Scientist: Our target is a response regulator transcription factor from Dactylosporangium, possibly just one domain of it. The site spans helices and neighbouring loops, and the binder is a nanobody, numbered sequentially along its chain.

Target: MNILTLPQRSASDLDHVTVLLVADGGRLMDLTRYLPQDWTVLRRTTPEPLVRDPDIVVLDDPGPRAVTAACLRHPASAIVVVLSPYSDHQEVVDVLEAGADACVRSNTTAVVAAHVEACRRRQAA

Starting binder: QVQLVESGGGLVQPGGSLRLSCAASGFTFSKARMTWVRQAPGKGPEWIAVILLGMKSNRTDSTKGRFTISRDNAKNTLYLQMTSLKPEDTALYYCAKRTPFFLSGPLFYRGPGTQVTVSS

The two are predicted to dock like this:
Amino acid sequence: MNILTLPQRSASDLDHVTVLLVADGGRLMDLTRYLPQDWTVLRRTTPEPLVRDPDIVVLDDPGPRAVTAACLRHPASAIVVVLSPYSDHQEVVDVLEAGADACVRSNTTAVVAAHVEACRRRQAA
Amino acid sequence: QVQLVESGGGLVQPGGSLRLSCAASGFTFSKARMTWVRQAPGKGPEWIAVILLGMKSNRTDSTKGRFTISRDNAKNTLYLQMTSLKPEDTALYYCAKRTPFFLSGPLFYRGPGTQVTVSS
Repeated sequence: MNILTLPQRSASDLDHVTVLLVADGGRLMDLTRYLPQDWTVLRRTTPEPLVRDPDIVVLDDPGPRAVTAACLRHPASAIVVVLSPYSDHQEVVDVLEAGADACVRSNTTAVVAAHVEACRRRQAA
Repeated sequence: QVQLVESGGGLVQPGGSLRLSCAASGFTFSKARMTWVRQAPGKGPEWIAVILLGMKSNRTDSTKGRFTISRDNAKNTLYLQMTSLKPEDTALYYCAKRTPFFLSGPLFYRGPGTQVTVSS
């Protein structure tokens, strides 16, 4: 078996989880309510660089080019795409092929938050 | 089983160039998100370049454009073209494959790495 684990971030990075929410609308505006209190959620309209790289980037209903841009700007971050629950299979394929680590089809912020926490647990493992 | 083997490292003078290669097998290379990560002595890993499905090349922002990641899907090979090398680029360079979170298995696969040393 040729599985090698890359070194994790330093212990100080693991103390503070930063989520970058990239959204034009307000669908996920209360995401912070459903995440652990010691996490930081930063909201932007573009996936611009931060002083400290986010652990997770959540993209609200992005096009594939926006997914690709986020992956390129935040190469260490987990990229979670949130689509409408009515999105077809091709839309999901398109965002995954564009670089998303996960795709959640939901309008329910609590469900989205659960997936973000799950991604963090796998990222930290 | 996923296998990644890096090569092309070595000793180079400041201002020089190198091209690193990564031979990949055990997965559908053309559909994989691939990265280059480096680790200098006494430092944590630094994610320097990423290339996505459908991309043939990408210039790196973290090196201010001095490095270009590229892939050749016909040869299952990932490349890192490095130019204008500086002593601070001295590090062990890894090729890494990312696994989407919805799939089982390790989040990253990497090879043993190839050493790049930039020195007069």

Colleague: Every structure and change in binding we discuss is computed, not measured. Each mutant is compared with the parent sequence, meaning the best design so far.

Scientist: Does G54D+S57Y strengthen the binder's hold on the target?

Colleague: Yes, predicted binding is far stronger. Neither original residue makes a steady contact. Now Asp54 forms a salt bridge with target Arg65, and Tyr57 lays its ring against target Leu72 and Arg73. Binder Met55 also gains packing, and binder Arg59 pairs with target Asp53. Either mutation could be responsible, and both enter the parent sequence.

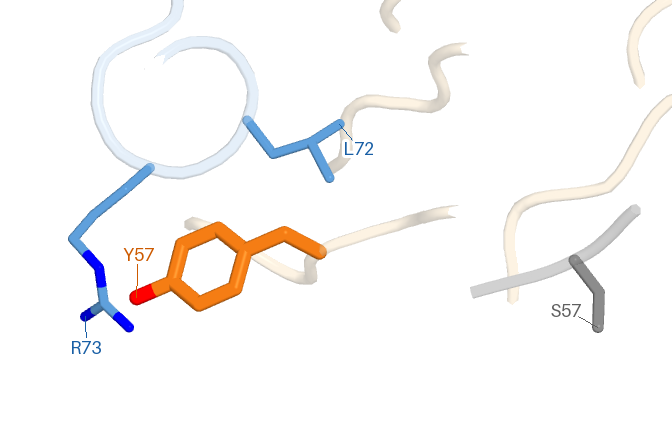
S57Y by target Leu72 and Arg73, with the old binder overlaid on the new pose, the old side chain gray, the new orange and target residues blue. These views use one predicted model apiece and draw its polar contacts as dashes; only those that persist from model to model count as bonds in the text.

Scientist: Will the target be bound less tightly after K56V+F101L?

Colleague: No, more tightly, by prediction, so both are kept. Binder position 56 only grazes target Leu72 either way. Leu101 keeps phenylalanine's contacts with target Ala78, Asp101 and Gln123 but gives up Cys119 and Arg122, and the binder's backbone hydrogen bonds to Arg122 disappear. Binder Leu52 and Phe108 gain packing, yet the contacts don't clearly explain the improvement.

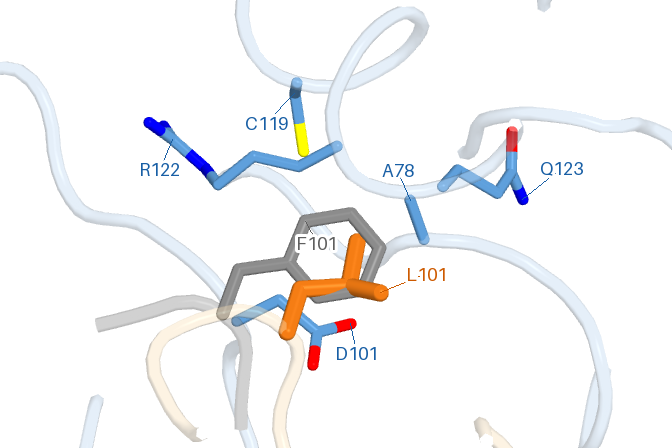
F101L among target Ala78, Asp101, Cys119, Arg122 and Gln123.

Scientist: How does D54Y+F102W look for binding?

Colleague: Poor; modelled binding deteriorates. Tyr54 loses the salt bridge to target Arg65 and finds no steady replacement. Trp102 lies against target Asp101, as phenylalanine does, and adds a hydrogen bond to the target's Ala100 backbone. The lost charge pair or the extra bulk may be the cost.

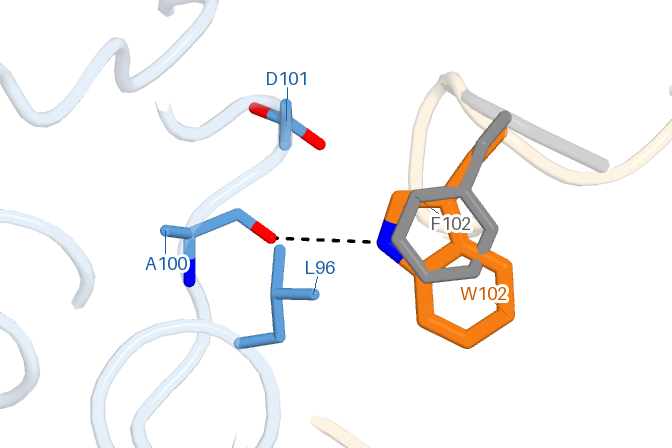
F102W near target Leu96, Ala100 and Asp101.

Scientist: Comment on whether M55V+L107K favours or disfavours binding.

Colleague: It strongly disfavours predicted binding. Met55 stretches across target Arg65, Thr68, Ala69 and Leu72, while the shorter valine reaches only Thr68 and Leu72. Position 107 goes from skimming target Ala76 to skimming Gln8 and Gln123. Binder Asp54 loses its salt bridge, and binder Arg98 and Leu101 lose hydrogen bonds to target Pro75 and Asp101, suggesting a wider disturbance.

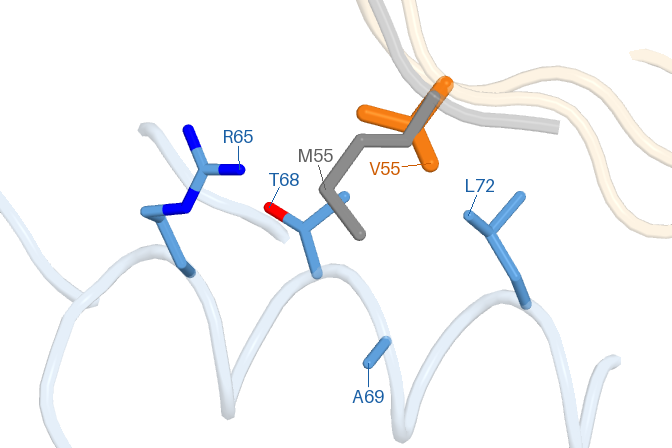
M55V beside target Arg65, Thr68, Ala69 and Leu72.

Scientist: Does R59K strengthen the hold?

Colleague: Yes, it strengthens computed binding and joins the parent sequence. Lysine preserves arginine's salt bridge to target Asp53 and hydrogen bond to the target's Arg73 backbone, and also rests on target Pro75. Its slimmer tip may fit this spot better.

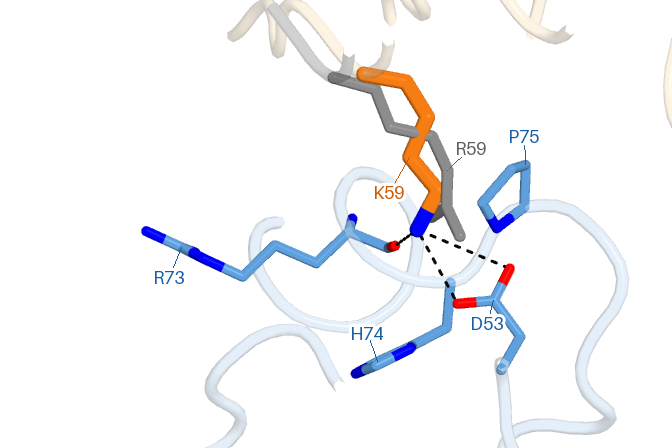
R59K with target Asp53, Arg73, His74 and Pro75.

Scientist: Will the target be held less tightly after Y57E?

Colleague: No, about equally tightly in the prediction, so tyrosine stays. Glutamate still lies along target Leu72 and Arg73 and adds a salt bridge to the latter. Binder Lys31 pairs with target Glu97, but binder Lys59 loses its bridge to target Asp53, so gains and losses may cancel.

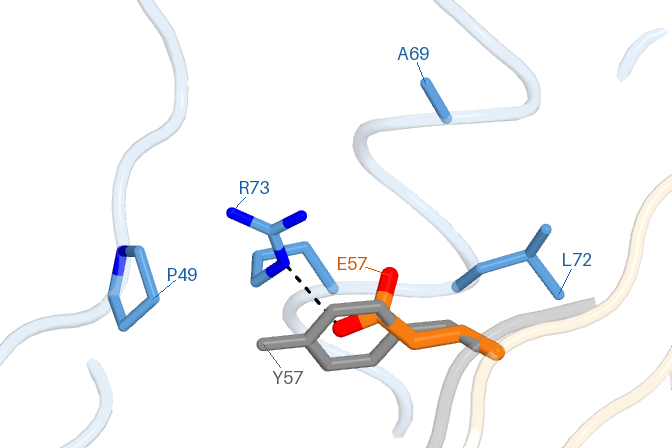
Y57E near target Pro49, Ala69, Leu72 and Arg73.

Scientist: How does R33H look?

Colleague: Unremarkable, with expected binding essentially unchanged. Arg33 touches target Cys71 and hydrogen-bonds to the backbone at target Pro75 and Gly99. Histidine loses those bonds but sits against both Cys71 and Pro75, which perhaps compensates. The parent sequence keeps arginine.

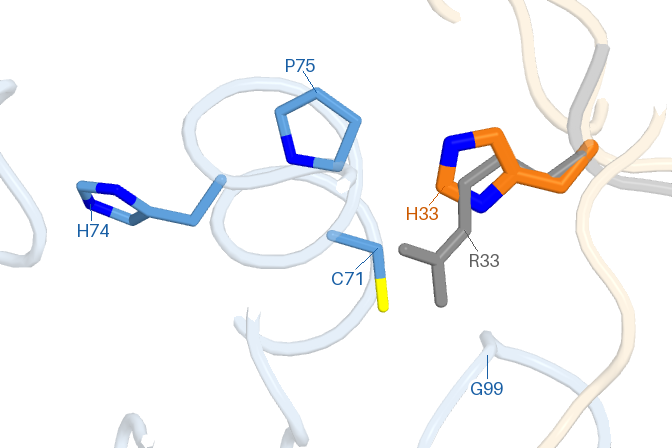
R33H beside target Cys71, His74, Pro75 and Gly99.

Scientist: Does M55V alone favour or disfavour binding?

Colleague: It is predicted to do neither, and methionine stays. Valine retains only target Leu72, and binder Asp54 loses its bridge, while binder Leu101 picks up target Cys119. The large drop with M55V+L107K therefore probably reflects Lys107 or the combination, although the parent sequence now differs at position 59.

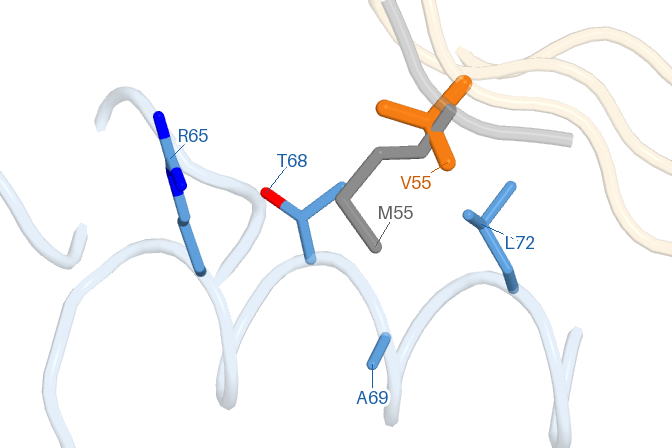
M55V facing target Arg65, Thr68, Ala69 and Leu72.

Scientist: Does L53R+K59Q tighten the binder's grip?

Colleague: No, predicted binding gets weaker. Binder Arg53 settles against target Thr68 and Ala98, which leucine only brushes. Gln59, however, trades lysine's contacts with target Asp53, Arg73 and Pro75 for a hydrogen bond to the target's Leu72 backbone. Removing a positive charge opposite an aspartate plausibly hurts, though neither mutation is isolated.

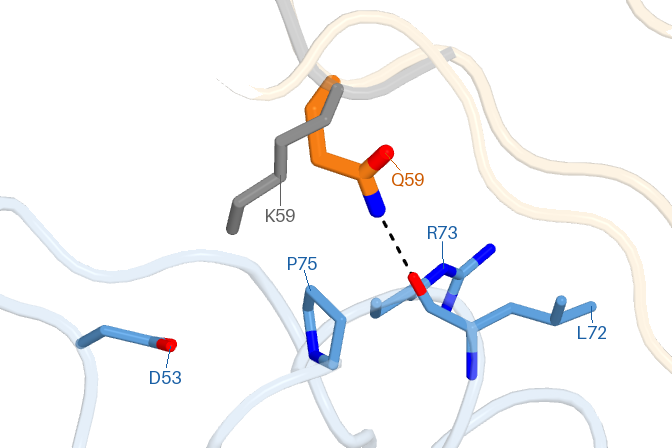
K59Q with target Asp53, Leu72, Arg73 and Pro75.

Scientist: Will binding be looser after R33I+F108L?

Colleague: Yes, far looser, as modelled. Ile33 still touches target Cys71, but its hydrocarbon side chain cannot hydrogen-bond to target Pro75 or Gly99. Leu108 keeps target Leu6 and loses Ala76. Despite gains elsewhere, binder Leu52 slips off target Cys71 and Leu72, and binder Asp54 loses its bridge. Since R33H sheds the same hydrogen bonds harmlessly, isoleucine's branched shape or the missing ring at 108 seems a likelier cause.

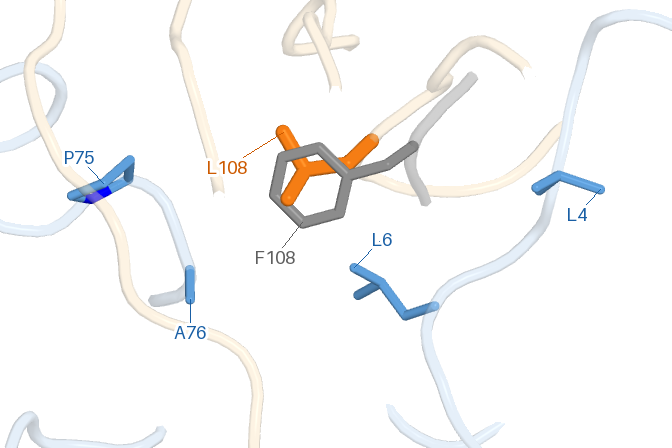
F108L near target Leu4, Leu6, Pro75 and Ala76.

Scientist: How does Y57I+K59R look for binding?

Colleague: Poor; computed binding declines. Ile57 touches target Leu72 and Arg73 as tyrosine does, and Arg59 keeps lysine's partners, so the contacts offer no explanation. K59R does reverse an earlier improvement, so isoleucine need not be to blame.

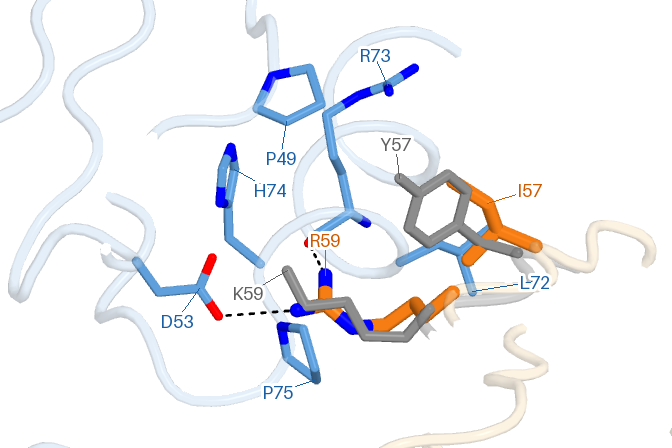
Y57I+K59R around target Asp53, Leu72, Arg73 and Pro75.

Scientist: Comment on whether L52F+M55E favours or disfavours binding.

Colleague: It does neither in the prediction, and isn't carried forward. Position 52 shifts from target Thr68, Cys71 and Leu72 to Ala98 and Gly99, while Glu55 abandons methionine's packing and scarcely reaches target Leu72. Binder Arg33 loses its bond to target Pro75, and binder Asp54 its bridge. The ring's new packing may offset these losses.

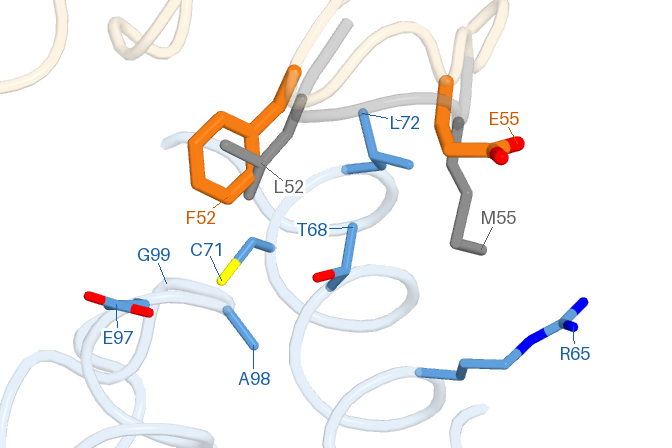
L52F+M55E among target Arg65, Thr68, Cys71, Leu72, Ala98 and Gly99.

Scientist: Does I51L+L52I strengthen the hold?

Colleague: No, predicted binding stays roughly where it is, and the parent sequence stands. Position 51 hardly meets target Leu72 either way, and Ile52 covers target Thr68, Cys71 and Leu72 like leucine, as suits a swap between isomers. Binder Asp54 and Met55 let go of target Arg65, and binder Arg33 loses its bond to target Pro75, at no evident cost.

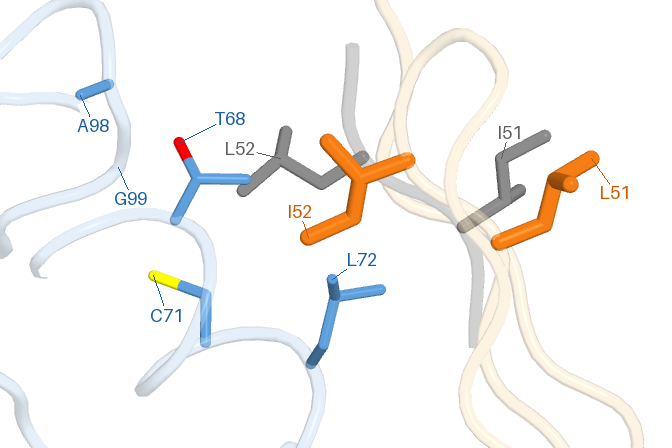
I51L+L52I beside target Thr68, Cys71 and Leu72.

Scientist: Will the target be bound less tightly after R98E?

Colleague: Yes, it is expected to be bound far less tightly. Binder Arg98 forms a salt bridge with target Asp101 and hydrogen-bonds to the backbone at target Pro75 and Ser77. The mutant cannot be placed reliably on the target, so its contacts are unknown. Presumably glutamate repels Asp101, and it cannot donate those hydrogen bonds.

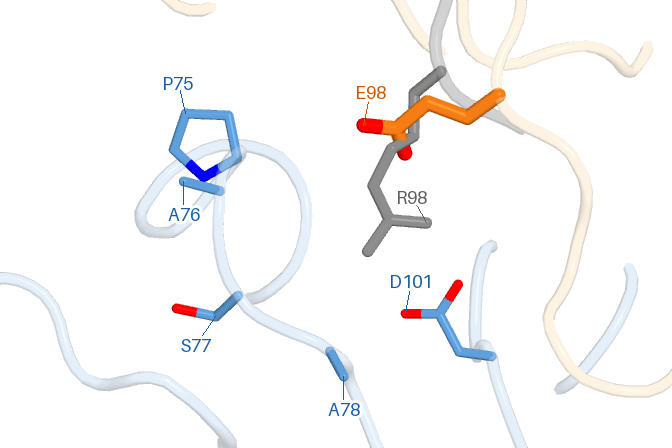
R98E near target Pro75, Ser77 and Asp101.

Scientist: How does D54Q+R98E look?

Colleague: Very poor; predicted binding deteriorates sharply, again without a trustworthy bound structure. Glutamine removes the charge that pairs with target Arg65, while glutamate reverses the one facing target Asp101. R98E alone causes a large loss, so the effect of D54Q cannot be judged.

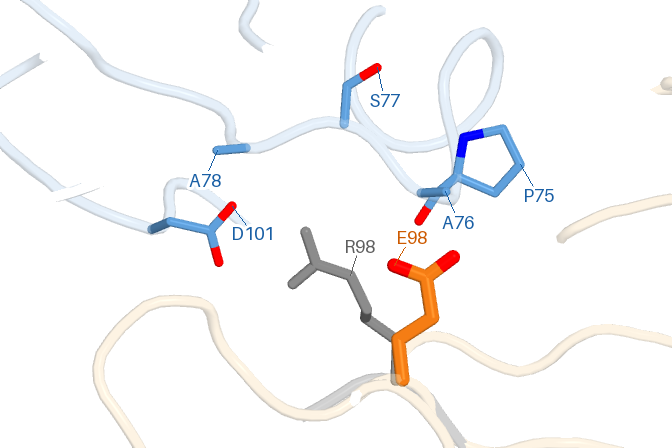
R98E near target Pro75, Ser77 and Asp101, with the mutant overlaid on the earlier design's pose.

Scientist: Which design comes out best overall?

Colleague: The one carrying G54D+K56V+S57Y+R59K+F101L. Its interface is confidently modelled, and it is predicted to bind far better than the start.

Final binder: QVQLVESGGGLVQPGGSLRLSCAASGFTFSKARMTWVRQAPGKGPEWIAVILLDMVYNKTDSTKGRFTISRDNAKNTLYLQMTSLKPEDTALYYCAKRTPLFLSGPLFYRGPGTQVTVSS

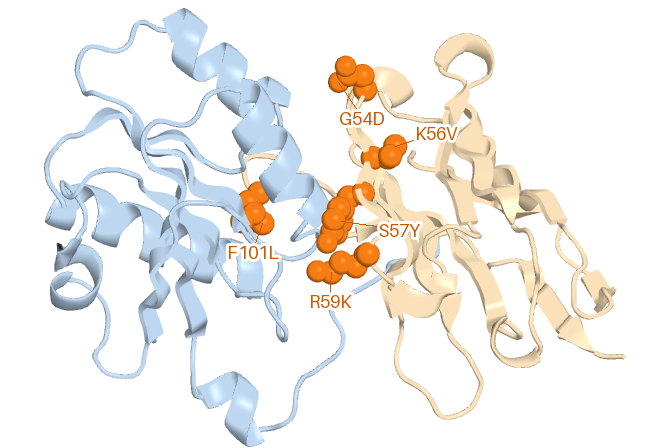
The whole final complex, with the target pale blue, the binder pale orange and side chains that differ from the start as orange spheres.

Scientist: So what does this target want from a binder?

Colleague: The predictions favour positive side chains opposite its aspartates: most clearly binder Arg98 at target Asp101, then binder Lys59, in preference to arginine, at target Asp53. They also favour covering the helix around target Leu72, using binder Leu52, Met55 and Tyr57, though these tolerate substitution, including glutamate at 57. Binder Asp54 complements target Arg65, but that bridge appears dispensable. Binder Val56 and Leu101 are favoured as a pair, with Leu101 against target Ala78 and Gln123. On the binder, position 33 accepts arginine or histidine, and Phe108 covers target Leu6 and Ala76.

The clearest thing to avoid is glutamate at binder position 98. The predictions also strongly disfavour M55V+L107K and R33I+F108L, and less severely D54Y+F102W, L53R+K59Q and Y57I+K59R, although the blame within each pair remains uncertain.